Replacements in a nanobody against a DUF2188 domain-containing protein

Target, a DUF2188 domain-containing protein from Algoriphagus: MSTKDISGDLKKKFMESIEFHKDHVHVVEMSEGWVIKREGSKKTIQTASSQEAAMKAIHELKNVSKVYVHPKVGDISIEKME

Starting nanobody, numbered sequentially along the chain: QVQLVESGGGLVQPGGRLRLSCAASGFTDYIKGMQWYRQSPGTERELVAAILIGNGRTDYGDSVKGRFTISRDNAKTTVYLEMNSLKPEDTATYYCSAFLFIDDYWGRGTQVTVSS

Folding the sequences together gives this model.
């Protein structure tokens, strides 16, 4: 049995134990714009040219209760949906 | 950004014990979990212990279960790895990791050498 197999199983159990809020969305500033992702997922849902454009795109998504904004510099901020 | 600083590594004889510390600073309020990994040259990084910051639940790799204990301080910004009954195969660089929402953050590592 290789240590890779054991580490993979342990990491999987660990990630499954984390309570991710699928209704929380993250807007992350990149060098060339902004990316939109669901909490717990590395998959980019959409990109936008500005924070404002990202927030407009998020309004069209279903099941969103909170938005976390991750600027390149500074603290993460929370924007509530209504 | 989260910064992680490991300490407590060193040279110890088989059967010995060490306590590693990992201090987190920066954006620590949103850390969901912290982990200890280890890596020997020429191998892939191995996850050895993990703790959920919110409720303190722990889990361990089979090779260290019963010998290593991960814990946290009350402020939830420092985690520890108590290593007992150390074996030569525990020799590795030990890395602290913190998981927030999407990504892991990594420390620079601390060397543990178990040698007779």
């Amino acid at each position: 049995m290789s240590t890779k197999d054991i580490s993979g199983d342990l990491k999987k159990k660990f990630m499954e134990s984390i309570e991710f809020h699928k209704d929380h969305v993250h807007v992350v500033e990149m060098s060339e714009g902004w990316v939109i992702k669901r909490e717990g997922s590395k998959k980019t849902i959409q990109t936008a040219s500005s924070q404002e454009a990202a927030m407009k795109a998020i309004h069209e998504l279903k099941n969103v209760s909170k938005v976390y904004v991750h600027p390149k510099v500074g603290d993460i901020s929370i924007e509530k949906m209504e | 950004q989260v910064q992680l600083v490991e300490s407590g590594g060193g040279l110890v004889q088989p059967g010995g014990r060490l306590r590693l510390s990992c201090a987190a600073s920066g954006f620590t309020d949103y850390i969901k979990g912290m982990q200890w990994y280890r890596q020997s040259p020429g191998t892939e990084r191995e996850l050895v212990a993990a703790i959920l910051i919110g409720n303190g639940r722990t889990d361990y790799g089979d090779s260290v279960k019963g010998r290593f204990t991960i814990s946290r301080d009350n402020a939830k910004t420092t985690v520890y790895l108590e290593m007992n009954s150390l074996k030569p195969e525990d020799t590795a660089t030990y890395y602290c990791s913190a998981f927030l929402f999407i990504d892991d953050y990594w420390g620079r590592g601390t060397q543990v050498t178990v040698s007779s």

All structures and binding changes were computed predictions, not laboratory measurements.

1. The binder replacements were F to Y at position 27 (CDR1), L to E at position 52 (CDR2) and F to W at position 99 (CDR3). On the target, F27 had contacted D75 and I76; L52, F14 and S17; and F99, M15, I18 and F20. Predicted affinity moved downward, and the starting design remained the running best. No reliable pose emerged, although a charge beside target F14 may have been costly.

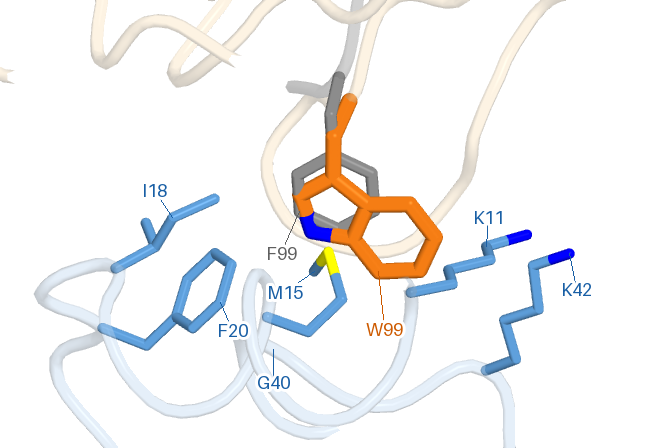
F to W at position 99 (old side chain gray, new orange), with target M15, I18 and F20 in blue. The close-ups each come from a single predicted structure, whose polar contacts are dashed; the discussion ignores those that don't recur across predictions.

2. This variant combined F to V at position 27 with G to I at position 33, both in CDR1. F27 had rested on target D75 and I76, and G33 had grazed target F14. The pair likely left complex formation unaffected and was not kept. V27 retained target I76 and I33 reached target F14 and I18, but binder Q35 and Y37 lost their hydrogen bonds to target K11, perhaps offsetting the added packing.

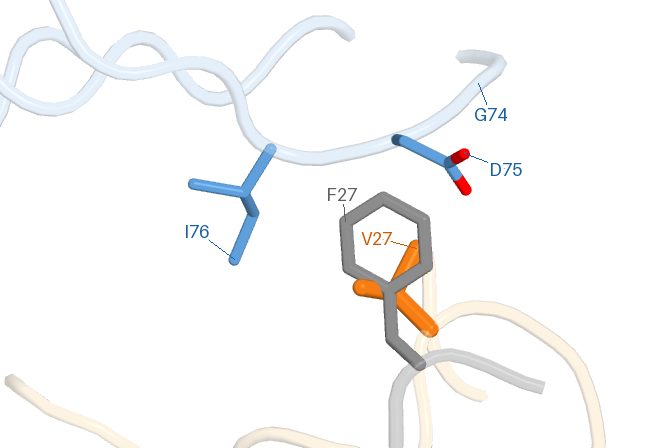
F to V at position 27, with target D75 and I76.

3. F to Y at position 27, beside target D75 and I76, accompanied D to S at position 59 (CDR2), which had contacted target L10. As modeled, these appeared to impair binding and were dropped. The binder could not be placed with confidence, leaving the cause unresolved.

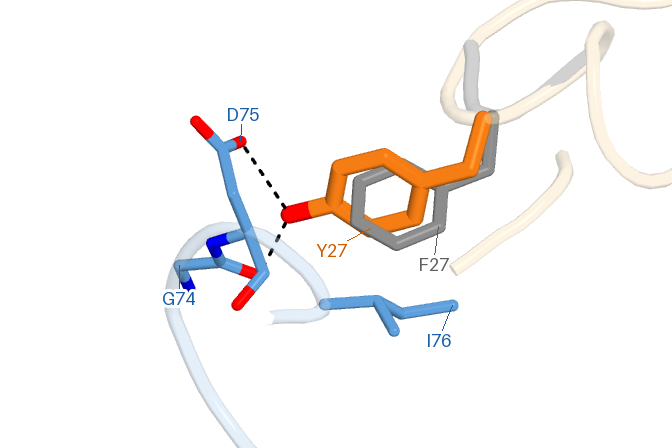
F to Y at position 27, with target G74, D75 and I76.

4. The replacements were F to L at position 27, L to Y at position 52 and F to I at position 99, whose target partners had included I76, F14 and F20, respectively. The variant was probably a worse binder by prediction and was discarded. Its pose was uncertain, so no contact could be blamed.

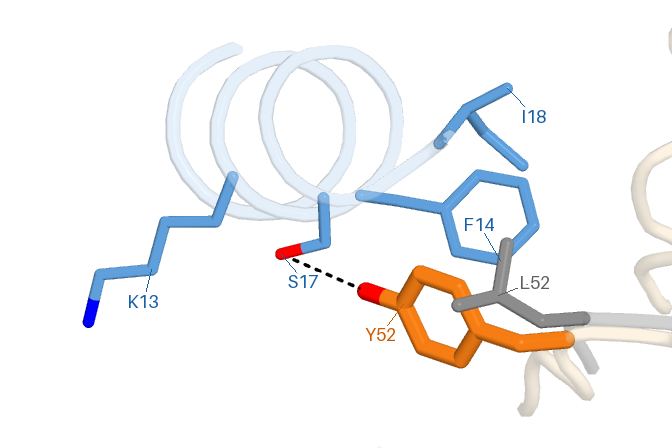
L to Y at position 52, with target K13, F14 and S17.

5. K to M at position 32 (CDR1) was paired with L to W at position 52. K32 had lain against target I18, and L52 against target F14 and S17. Computed affinity moved downward, and neither was retained. No dependable pose was found, but tryptophan may have been too bulky beside the target helix.

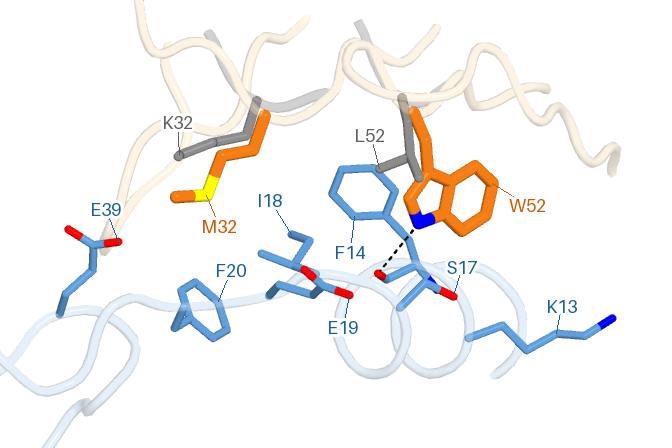
L to W at position 52 and K to M at position 32, with target F14, S17 and I18.

6. This variant carried K to E at position 32, L to Y at position 52 and I to V at position 102 (CDR3). On the target, K32 had met I18; L52, F14 and S17; and I102, H26 and K37. The set was predicted to disfavor complex formation strongly and was rejected. The pose was unresolved, although every variant with an aromatic residue at position 52 had fared worse, suggesting limited room.

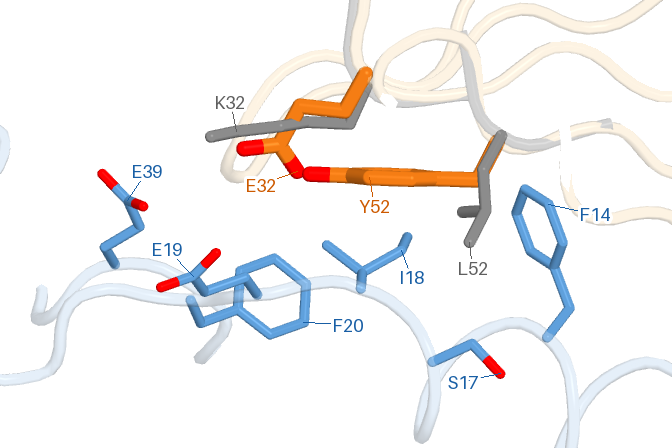
L to Y at position 52 and K to E at position 32, superimposed on the earlier pose, with target F14, I18 and E39.

7. A to Y at position 50 (CDR2) came with L to I at position 52 and F to Y at position 99. A50 and L52 had shared target F14, while F99 had covered target M15, I18 and F20. In the model, the combination appeared to enhance binding, and it became the running best. On the target, Y50 spanned L10, K13 and F14, Y99 added F14, and I52 kept leucine's partners. Fuller coverage of the helix's hydrophobic face plausibly helped, although no replacement was tested alone.

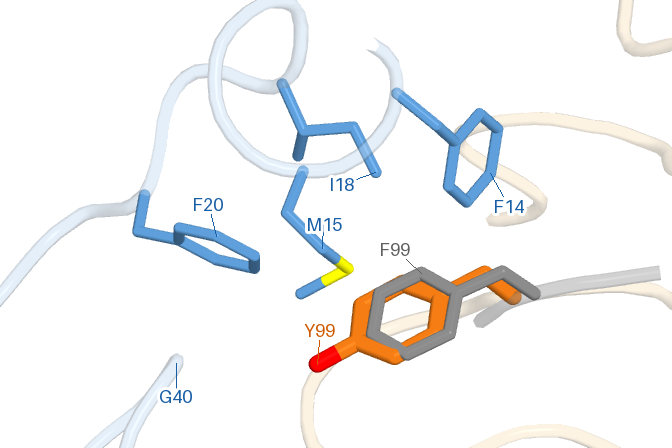
F to Y at position 99, with target F14, M15, I18 and F20.

8. CDR2 received I to L at position 52, G to S at position 54 and R to G at position 57. Only I52 had consistently touched the target, at F14 and S17. This was probably a neutral change by prediction and was not adopted. L52 made the same contacts, suggesting that either aliphatic isomer fitted, while S54 and G57 stayed unengaged.

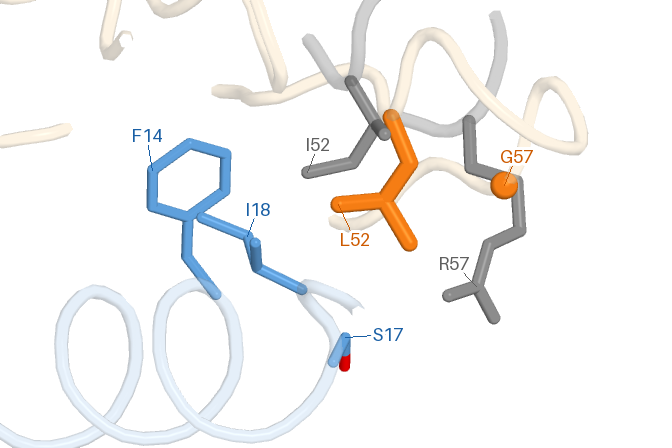
I to L at position 52 and R to G at position 57, with target F14, S17 and I18.

9. The replacements were D to Y at position 59, L to F at position 100 (CDR3) and I to T at position 102. D59 had contacted target L10 and formed a salt bridge with target K13, L100 had lacked a stable partner, and I102 had met target H26 and E39. Predicted affinity moved downward, leaving the running best in place. Y59 and F100 only brushed the target, and T102 contacted target K37 instead. Losing the salt bridge or the packing against target H26 could explain the decline.

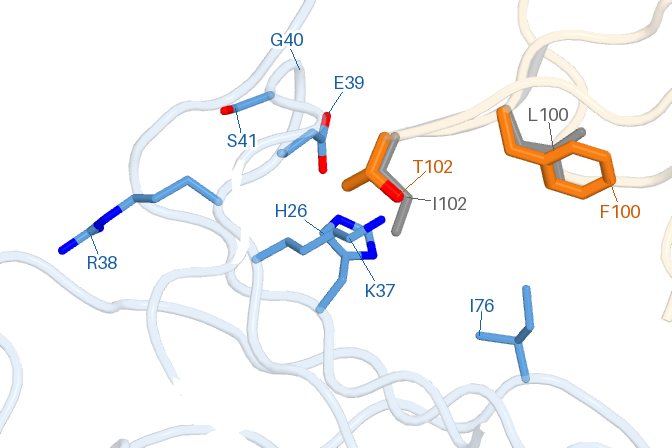
I to T at position 102 and L to F at position 100, with target H26, K37 and E39.

10. F to Y at position 27, against target D75 and I76, was combined with R to S at position 57, which had no lasting contact. These likely left complex formation unaffected and were not carried forward. Y27 added a hydrogen bond to the target I76 backbone without evident benefit. Its tolerance here hinted that losing binder D59 had mattered in variant 3, although the backgrounds differed.

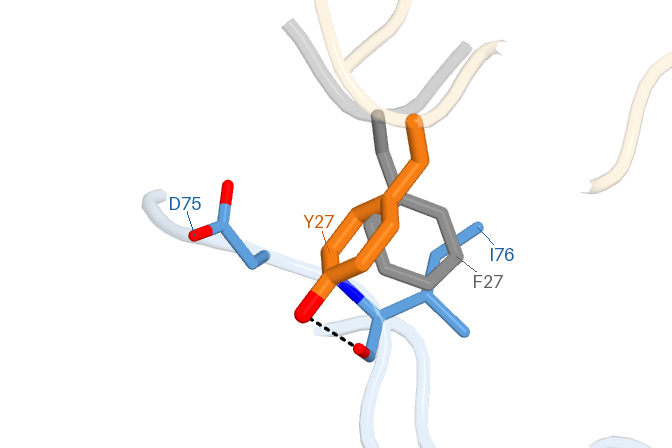
F to Y at position 27, with target D75 and I76.

11. This variant had G to A at position 33, R to K at position 57 and I to L at position 102. G33 had skimmed target F14, R57 had been unengaged, and I102 had touched target H26 and E39. Modeled binding appeared unaffected, and the running best stood. A33 settled against target F14 and L102 retained target H26. New hydrogen bonds from binder K32 and Y50 may have balanced the one lost between binder Q35 and target K11.

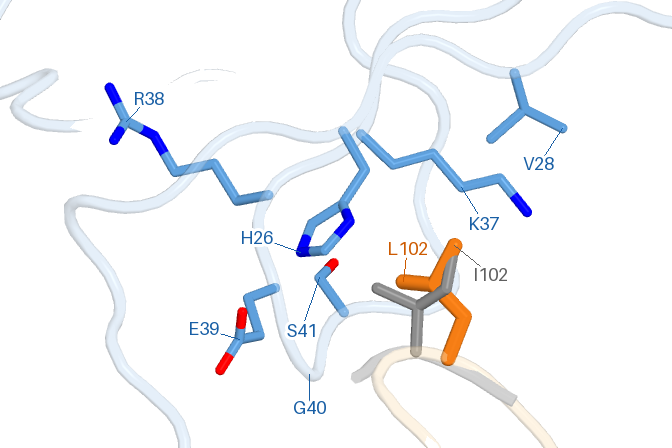
I to L at position 102, with target H26, K37 and E39.

12. Y to A at position 50 and I to L at position 52 accompanied D to L at position 104 (CDR3). Y50 and I52 had covered the target helix around F14, and D104 had formed a salt bridge with target K11. Predicted to be a much worse binder, the variant was discarded. It gave no trustworthy pose. Because the starting design had accommodated A50 and L52, losing the charge pair was a plausible cause, perhaps compounded by removing the tyrosine.

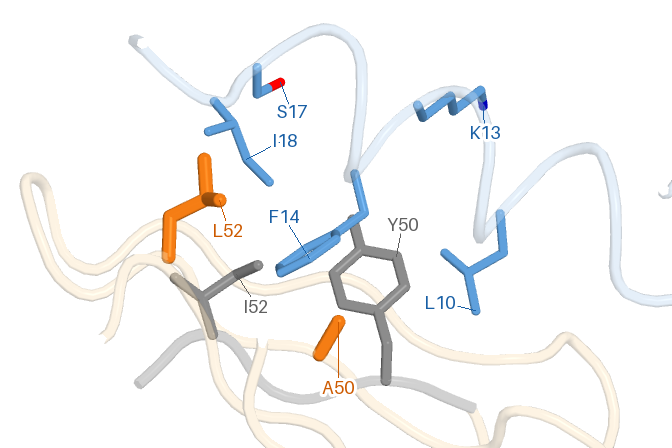
I to L at position 52 and Y to A at position 50, with target L10, K13, F14 and S17.

13. K to N at position 32 was paired with G to S at position 54. K32 had leaned on target I18, whereas G54 had no regular partner. Computed affinity moved upward, giving a new running best. N32 kept target I18 and S54 remained unengaged, while binder F101 gained target I76 and binder Y99 lost target I18. These contacts did not clearly explain the gain, but S54 had appeared in neutral variant 8, pointing tentatively to the shorter, uncharged N32.

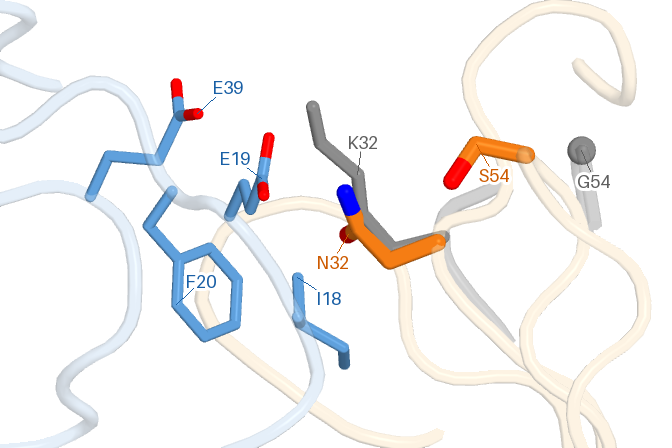
K to N at position 32 and G to S at position 54, with target I18, E19 and F20.

14. The replacements were Y to D at position 30 (CDR1), N to K at position 32 and D to Q at position 103 (CDR3). Y30 and D103 had grazed target Y68 and K42, respectively, and N32 had contacted target I18. The set likely disfavored complex formation and was dropped. K32 gained a salt bridge with target E39 and a hydrogen bond to the target E19 backbone. However, binder F101 lost its backbone hydrogen bond with target G40, which may have outweighed both.

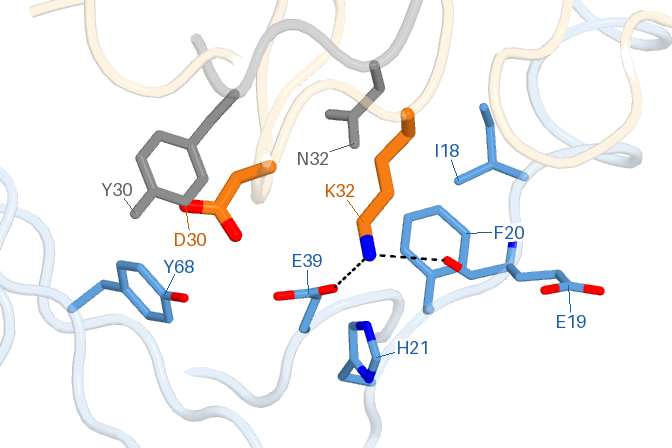
N to K at position 32 and Y to D at position 30, with target E19, E39 and Y68.

15. CDR1 received F to W at position 27, Y to D at position 30 and I to A at position 31. F27 had rested on target I76, Y30 had brushed target Y68, and I31 had made no persistent contact. As modeled, these appeared to enhance binding, and the variant became the running best. W27 kept target I76, while D30 and A31 were unengaged. Binder Q1 and G26 gained backbone hydrogen bonds to target D75 and I76, respectively, and binder V2 reached target I76. The replacements may jointly have seated the loop better.

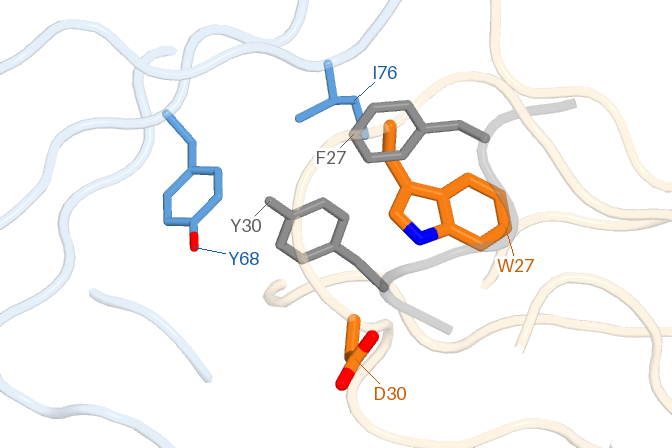
F to W at position 27 and Y to D at position 30, with target Y68 and I76.

16. This variant combined G to P at position 33, D to Q at position 103 and Y to L at position 105 (CDR3). On the target, G33 had skimmed F14, D103 had formed a salt bridge with K42, and Y105 had contacted I76. The change was probably neutral by prediction and was not kept. The pose shifted, with P33 meeting target F14 and I18, Q103 hydrogen-bonding to target H70, and L105 only grazing target I76. Gains and losses apparently canceled.

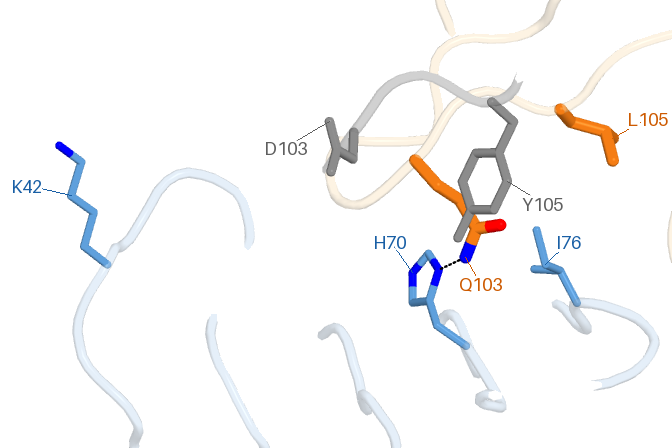
D to Q at position 103 and Y to L at position 105, with target K42, H70 and I76.

17. D to F at position 29 (CDR1) joined N to K at position 32 and D to Q at position 103. D29 had engaged target K66 by a salt bridge and target Y68 by a hydrogen bond, N32 had touched target I18 and F20, and D103 had paired with target K42. Predicted affinity moved downward, and the running best was retained. F29 contacted target I76 and K32 paired with target E39, seemingly too little to replace both aspartate salt bridges and a lost backbone hydrogen bond between binder T28 and target I76.

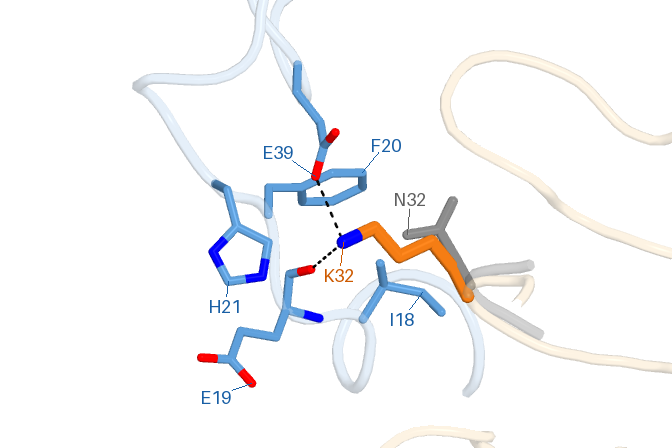
N to K at position 32, with target I18, E19, F20 and E39.

The overall best design was variant 15, which carried W27, D30, A31, N32, Y50, I52, S54 and Y99. It was predicted to bind far better than the start, with moderate confidence in its interface.

Final sequence: QVQLVESGGGLVQPGGRLRLSCAASGWTDDANGMQWYRQSPGTERELVAYIIISNGRTDYGDSVKGRFTISRDNAKTTVYLEMNSLKPEDTATYYCSAYLFIDDYWGRGTQVTVSS

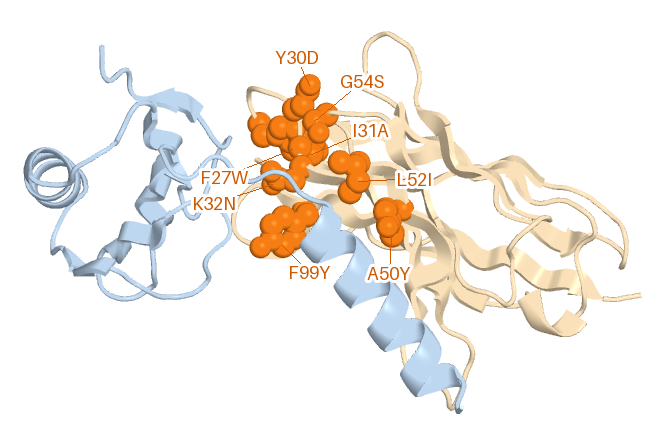
The final complex, with the target pale blue, the binder pale orange and side chains differing from the start as orange spheres.

Overall, the predictions favored covering the target's hydrophobic surface from L10 to F20 with tyrosines at binder positions 50 and 99 and isoleucine or leucine at 52. They favored acidic partners for target lysines, most clearly binder D104 for target K11, supported by hydrogen bonds from binder Q35 and Y37, and also binder D59 for target K13 and binder D29 for target K66. The preferred design placed tryptophan at 27 against target I76, a short neutral residue at 32 beside target I18, and hydrophobic residues at 101 and 102 against target H26. Although replacements were always tested in combination, the predictions argued against aromatic or acidic residues at 52, restoring lysine at 32, and removing the aspartates at 29, 59 or 104.